The target is a DUF3168 domain-containing protein from Staphylococcaceae.

Target sequence: MSNWVSAHEELYNGVFNMVYQSPLKAKVNSVEDGVKKELVTPYIVIGETNVTESVTSTSMREDIAVQMHVYADSKPECRELMKWLKFYTRVKIPMEHYEVEKIRLSNEQMMTDIDQYTAHGVLRLVYTVRHHVLYRNEN

Starting minibinder: NADPNDDNEDLVDLISEEQKAELVRLYERANASGSEADLQAFRQYSEDLMLKAIAERDRRRRAQ

Predicted structure:
Amino acid sequence: MSNWVSAHEELYNGVFNMVYQSPLKAKVNSVEDGVKKELVTPYIVIGETNVTESVTSTSMREDIAVQMHVYADSKPECRELMKWLKFYTRVKIPMEHYEVEKIRLSNEQMMTDIDQYTAHGVLRLVYTVRHHVLYRNEN
Amino acid sequence: NADPNDDNEDLVDLISEEQKAELVRLYERANASGSEADLQAFRQYSEDLMLKAIAERDRRRRAQ
Repeated sequence: MSNWVSAHEELYNGVFNMVYQSPLKAKVNSVEDGVKKELVTPYIVIGETNVTESVTSTSMREDIAVQMHVYADSKPECRELMKWLKFYTRVKIPMEHYEVEKIRLSNEQMMTDIDQYTAHGVLRLVYTVRHHVLYRNEN
Repeated sequence: NADPNDDNEDLVDLISEEQKAELVRLYERANASGSEADLQAFRQYSEDLMLKAIAERDRRRRAQ
């Protein structure tokens, strides 16, 4: 059995950093890795990652879901921020040990938050990643 | 304003794979160097590219 490391951490960090270093960062009050106390709209949360397909001993691929959130003061603002978010995340996010092969939009929706005033956008992308050099010497 | 393309069209689908690759290349360069000039180049290219995508969307609407 070889040592095998999931891409999910590098992918998450890559997605977060792409958004954080992009012009989108200047359009929001913050980009966060999770819900935090006293966040001020508009803000973005890059959170909830799931491996949707397991790696097997014969597979060089993973499917990894990244769920992202936009909270904004209006639906038009939320739609605009969601357009920017997709623009920067639906690309081949660079990673050291992995390569993005394919990106699928799994879910996109917009709703009013429970307070009836905050627009909340949800974006779920599934990245198919291929591992660089999957095999290691087994001793 | 009832333009379904405005609400449903992903602007990232209106740019080429070469343009996406260049965006990522500039991002990678900014990360590697840590320089403000490289970060600004990435940001400037990305804004210009977004404007191009919007213009292409608008052209397609007029052609319909």

All structures and binding effects here are model predictions, and experiments might show something different.

## Candidate 1: Asp10Pro and Val12Ile

With Asp10Pro and Val12Ile present, the binder's grip on the target is predicted to hold. Both sit in the binder's N-terminal loop. Proline gives up the aspartate's salt bridges to target Lys86 and Arg90, while isoleucine keeps the valine's contacts with target Phe87 and Arg90. Binder Asp7 picks up the Lys86 bridge, which may compensate. The starting design remains the parent, the best design so far.

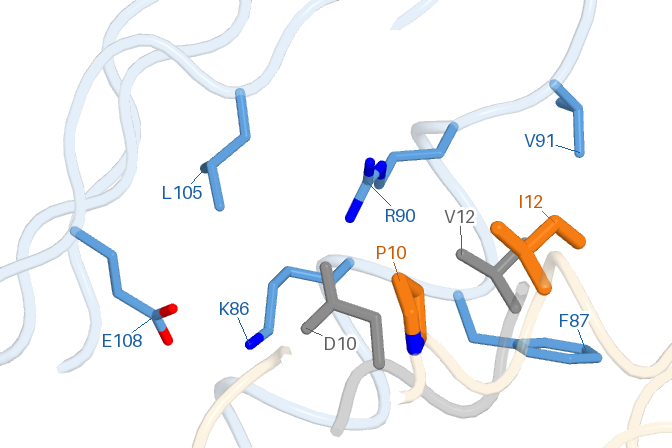
Asp10Pro and Val12Ile near target Lys86, Phe87 and Arg90, with old side chains gray, new ones orange and target residues blue. In every panel, a dashed line is a polar contact in that particular model; the text counts only contacts that most of the models share.

## Candidate 2: Asp10Ser

Asp10Ser is predicted to be unfavorable for binding. Serine offers a hydrogen bond to target Arg90 in place of the salt bridges to target Lys86 and Arg90. This time no other acidic residue steps in, so lost charge pairing is a likely cause. The parent keeps Asp10.

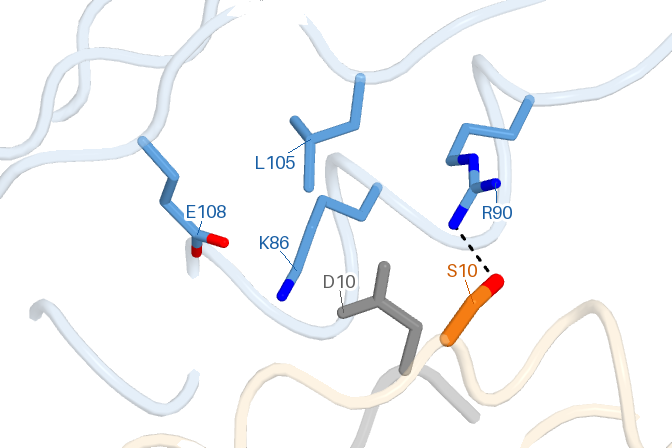
Asp10Ser beside target Lys86, Arg90 and Glu108.

## Candidate 3: Asp10Tyr and Ala53Ser

The computed effect of Asp10Tyr with Ala53Ser on binding is negative. Tyrosine loses the salt bridges and only grazes target Arg90, while serine, in helix 2, rests against target Phe87. The lost charge is the likelier cause, given Asp10Ser, but neither substitution is tested alone. Both are dropped.

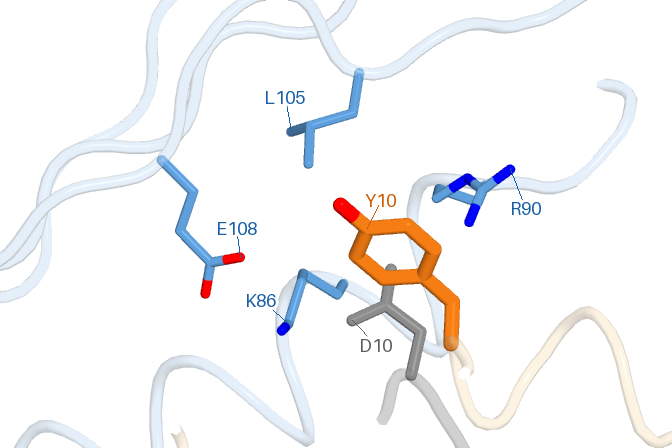
Asp10Tyr beside target Lys86, Arg90 and Glu108.

## Candidate 4: Glu28Asn and Leu39Phe

The Glu28Asn/Leu39Phe variant is predicted to bind about as well as the parent. Binder position 28, in helix 1, still meets target Pro94, and position 39, in helix 2, still meets target Gln21. New hydrogen bonds nearby may offset the loss of binder Asp10's bridge to target Lys86. The parent stands.

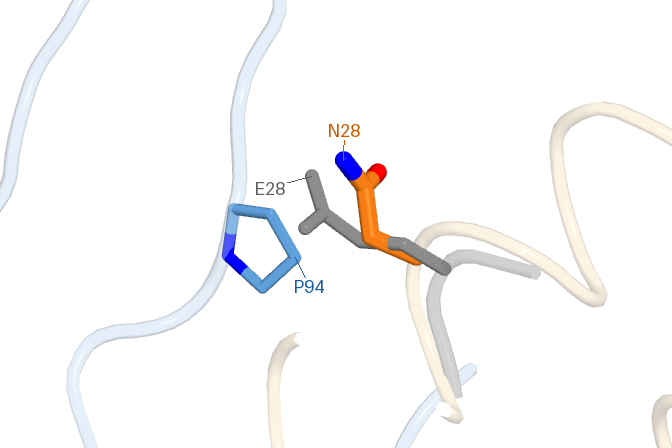
Glu28Asn next to target Pro94.

## Candidate 5: Tyr27Leu

For Tyr27Leu, the model expects binding to rise. In helix 1, tyrosine touches target Asn17, Met18, Gln21 and Pro94 and hydrogen-bonds to the Met18 backbone. Leucine keeps only the packing against Met18 and Gln21, so its own contacts do not explain the gain. The smaller side chain may let its neighbors settle: binder Asn31 and Arg43 gain hydrogen bonds to target Asn17 and Gln21, respectively. This candidate becomes the parent.

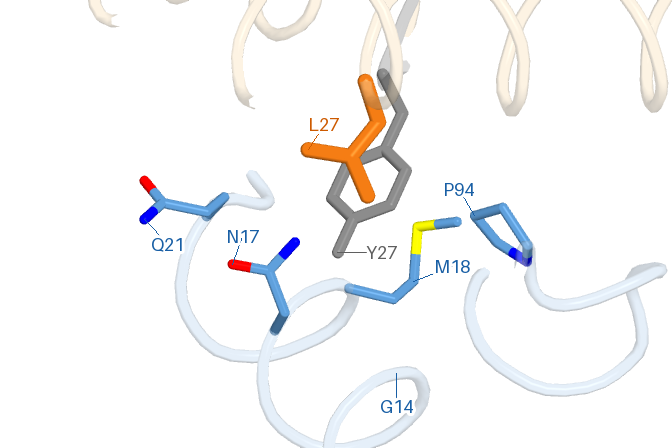
Tyr27Leu among target Asn17, Met18, Gln21 and Pro94.

## Candidate 6: Met50Gly

Summary for Met50Gly: a predicted improvement. The helix 2 methionine lies against target Trp84 and Phe87, which glycine scarcely reaches, and binder Leu11 and Ile54 now meet Trp84. Glycine usually costs helix stability, but here removing the side chain may let the binder sit closer to these aromatic rings. Gly50 is carried forward.

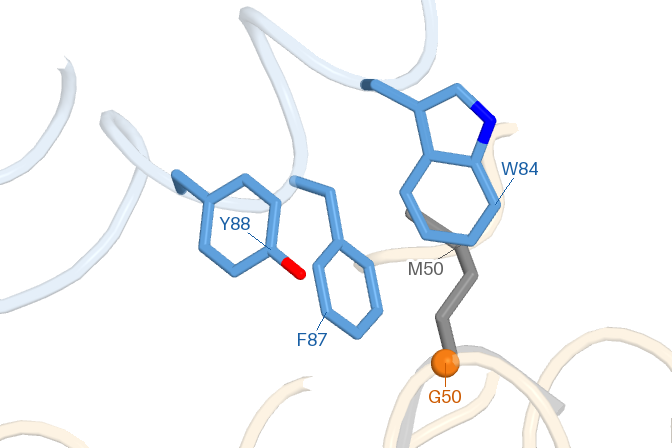
Met50Gly opposite target Trp84, Phe87 and Tyr88.

## Candidate 7: Glu28Arg

With Glu28Arg in place, the binder's hold is expected to stay about the same. Arginine keeps the contact with target Pro94 and adds a hydrogen bond to the backbone of target Met95. The tolerated reversal suggests that charge matters little here. The parent keeps Glu28.

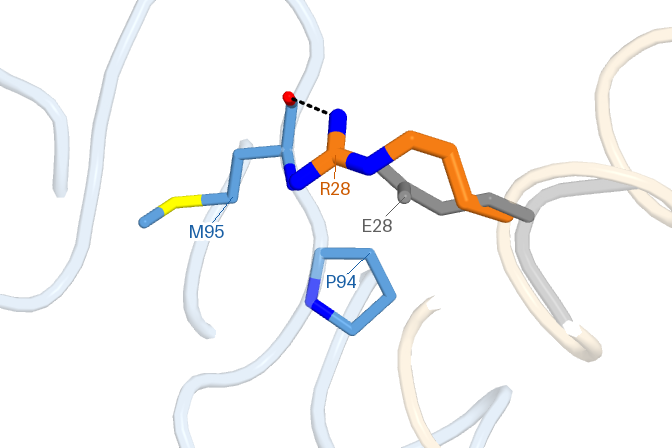
Glu28Arg beside target Pro94 and Met95.

## Candidate 8: Phe42Gln

Phe42Gln is predicted to be strongly unfavorable for binding. The helix 2 phenylalanine covers target Met18, Gln21 and Ser22, whereas glutamine reaches only Gln21, hydrogen-bonding to its backbone. Binder Asn31 also loses its bond to target Asn17, and binder Leu39 its contact with Gln21. A polar bond apparently cannot replace the ring's nonpolar packing. Phe42 stays.

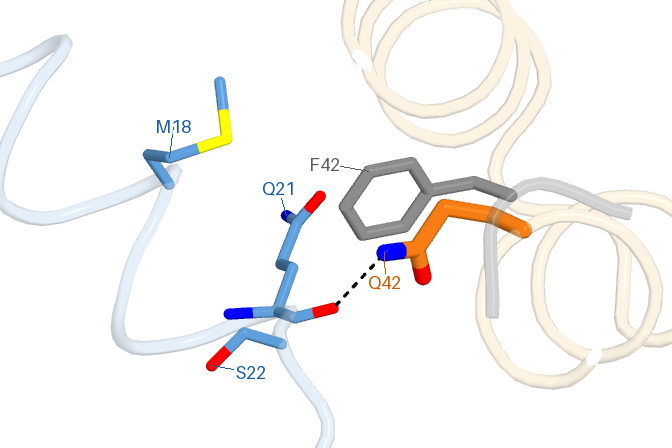
Phe42Gln against target Met18, Gln21 and Ser22.

## Candidate 9: Leu23Ile and Ile54Asp

The modelled effect of Leu23Ile with Ile54Asp on binding is positive. Binder position 23, in helix 1, shifts from target Tyr88 to Phe87. Position 54, in helix 2, trades contact with target Trp84 for a salt bridge to target Lys83, despite the like charge of target Glu80 nearby. Binder Leu51 takes over at Trp84. Either the repacking or the new charge pair could be responsible, and both substitutions enter the parent.

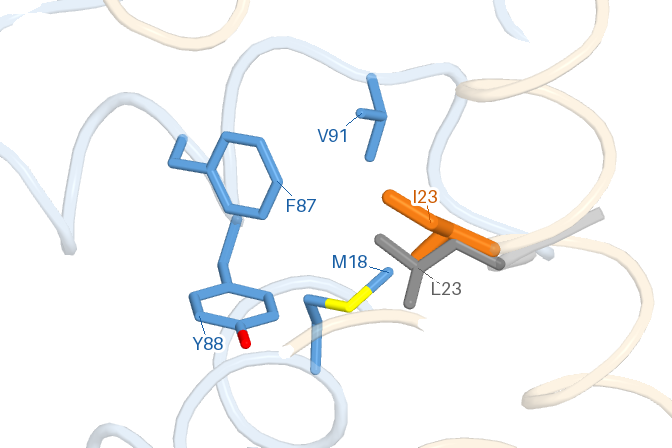
Leu23Ile among target Met18, Phe87, Tyr88 and Val91.

## Candidate 10: Leu11Asn

The Leu11Asn variant is expected to bind about as well as the parent. This loop position keeps its contacts with target Lys83 and Phe87 but leaves Trp84. Binder Asp10 loses its bridge to target Arg90 while binder Glu47 gains one to target Lys27, perhaps an even trade. The parent is unchanged.

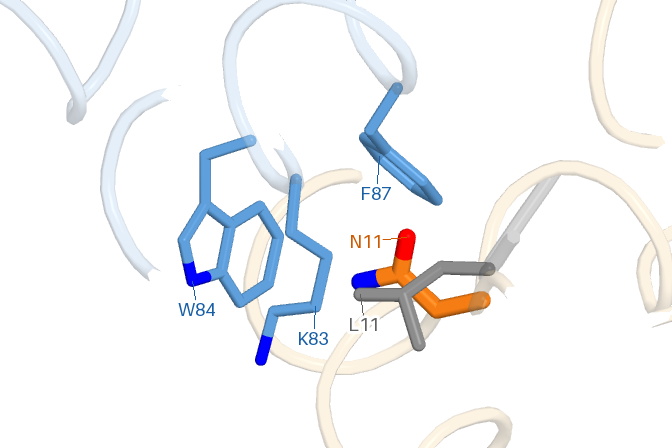
Leu11Asn near target Lys83, Trp84 and Phe87.

## Candidate 11: Val12Ile

For Val12Ile alone, the model expects binding to hold. Both branched side chains lie against target Phe87 and Arg90, and the extra carbon finds no new partner. Val12 is retained.

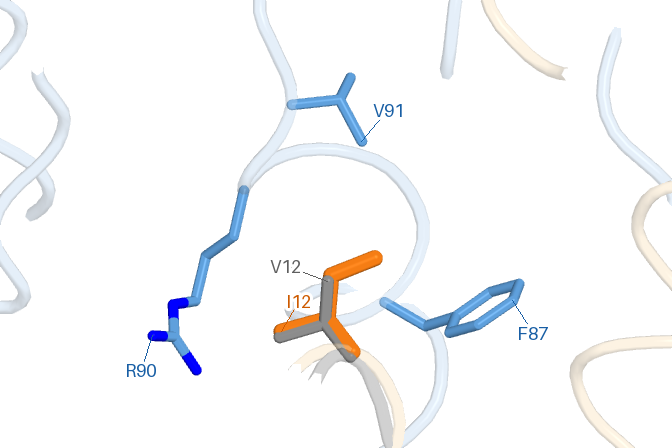
Val12Ile beside target Phe87, Arg90 and Val91.

## Candidate 12: Leu27Ile and Leu39Tyr

Summary for Leu27Ile with Leu39Tyr: a neutral change in predicted binding. Isoleucine still touches target Met18 and Gln21 and also reaches Pro94, while tyrosine takes over the leucine's contact with Gln21. Much the same surface seems to be covered, and neither substitution is kept.

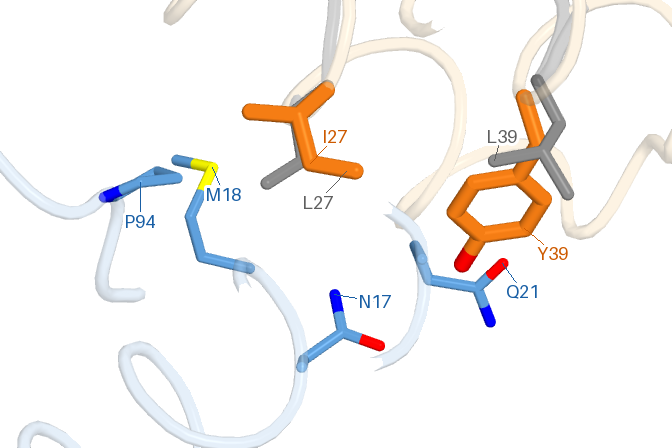
Leu27Ile and Leu39Tyr around target Met18, Gln21 and Pro94.

## Candidate 13: Gly50Pro

When Gly50Pro is present, the binder's hold is predicted to loosen. Proline restores packing against target Trp84 and Phe87, but binder Asp54 loses its salt bridge to target Lys83. As with methionine, added bulk may keep helix 2 from seating well, and proline may also distort it. The parent keeps Gly50.

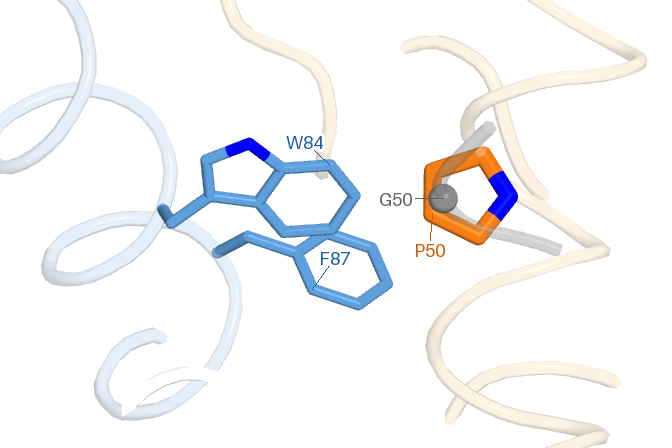
Gly50Pro opposite target Trp84 and Phe87.

## Candidate 14: Leu11Phe

Leu11Phe is computed to be neutral for binding. The ring meets target Lys83, Trp84 and Phe87, just as leucine does. Together with the asparagine result, this suggests a permissive loop position. Leu11 stays.

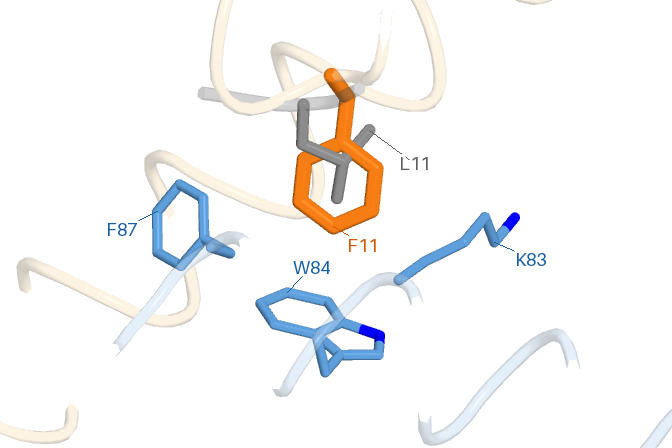
Leu11Phe near target Lys83, Trp84 and Phe87.

## Candidate 15: Val24Ile

The predicted effect of Val24Ile on binding is neutral. Either helix 1 side chain rests on target Val91 and Pro94, so valine appears large enough for this nonpolar patch. The parent stands.

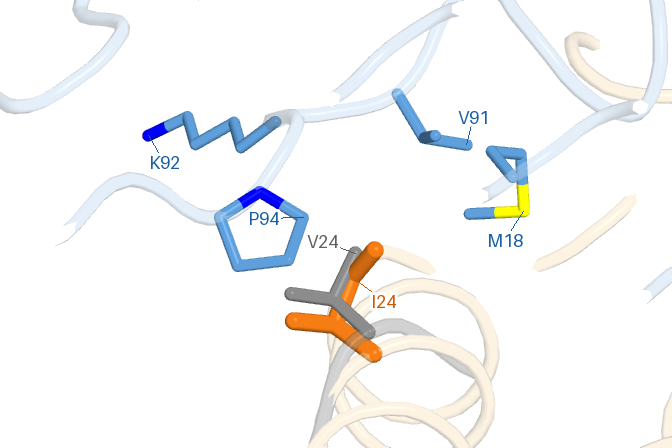
Val24Ile beside target Val91, Lys92 and Pro94.

## Candidate 16: Glu28Trp and Asn31Tyr

The Glu28Trp/Asn31Tyr variant is modelled to bind about as well as the parent. Tryptophan extends the contact with target Pro94 to Ile93. Further along helix 1, tyrosine forfeits the hydrogen bond to target Asn17 and only brushes the surface. The effects may cancel or may both be small, and neither substitution is kept.

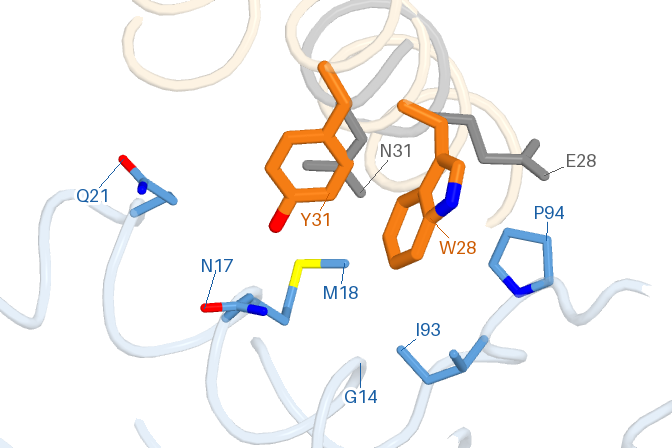
Glu28Trp and Asn31Tyr near target Asn17, Gln21, Ile93 and Pro94.

## The resulting design

Candidate 9 is the best overall. It carries Leu23Ile, Tyr27Leu, Met50Gly and Ile54Asp, and is predicted to bind far better than the start, with a confidently modelled interface.

Final sequence: NADPNDDNEDLVDLISEEQKAEIVRLLERANASGSEADLQAFRQYSEDLGLKADAERDRRRRAQ

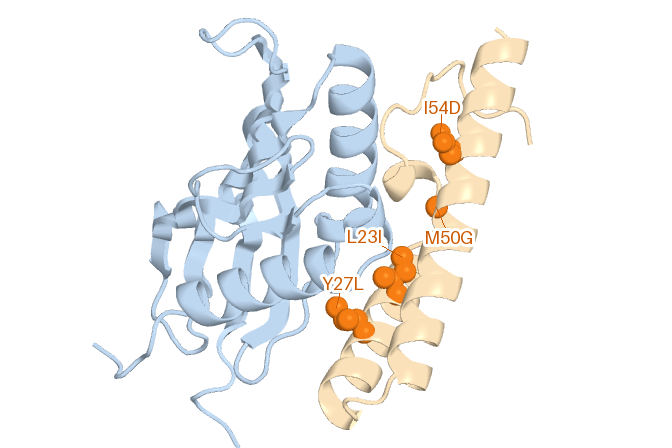
The final complex, with the target pale blue, the binder pale orange and side chains that differ from the start as orange spheres.

## What this target wants

The predictions favor nonpolar cover over target Met18 and Gln21, with phenylalanine at binder position 42 and an aliphatic residue in preference to tyrosine at 27. Opposite target Trp84 and Phe87, they favor glycine at binder position 50, leaving the packing to binder Leu11, Val12, Ile15, Ile23 and Leu51.

Acidic side chains appear to suit the target's basic residues. Binder Asp10 pairs with target Lys86 and Arg90, and binder Asp54 with target Lys83, although Asp54's predicted benefit is seen only alongside Ile23.

Binder positions 11, 12, 24, 28, 31 and 39 tolerate the substitutions tried, but extra bulk there brings no predicted gain. The predictions argue against removing the charge at 10 without a replacement, placing methionine or proline at 50 and, most strongly, exchanging the ring at 42 for a polar side chain such as glutamine.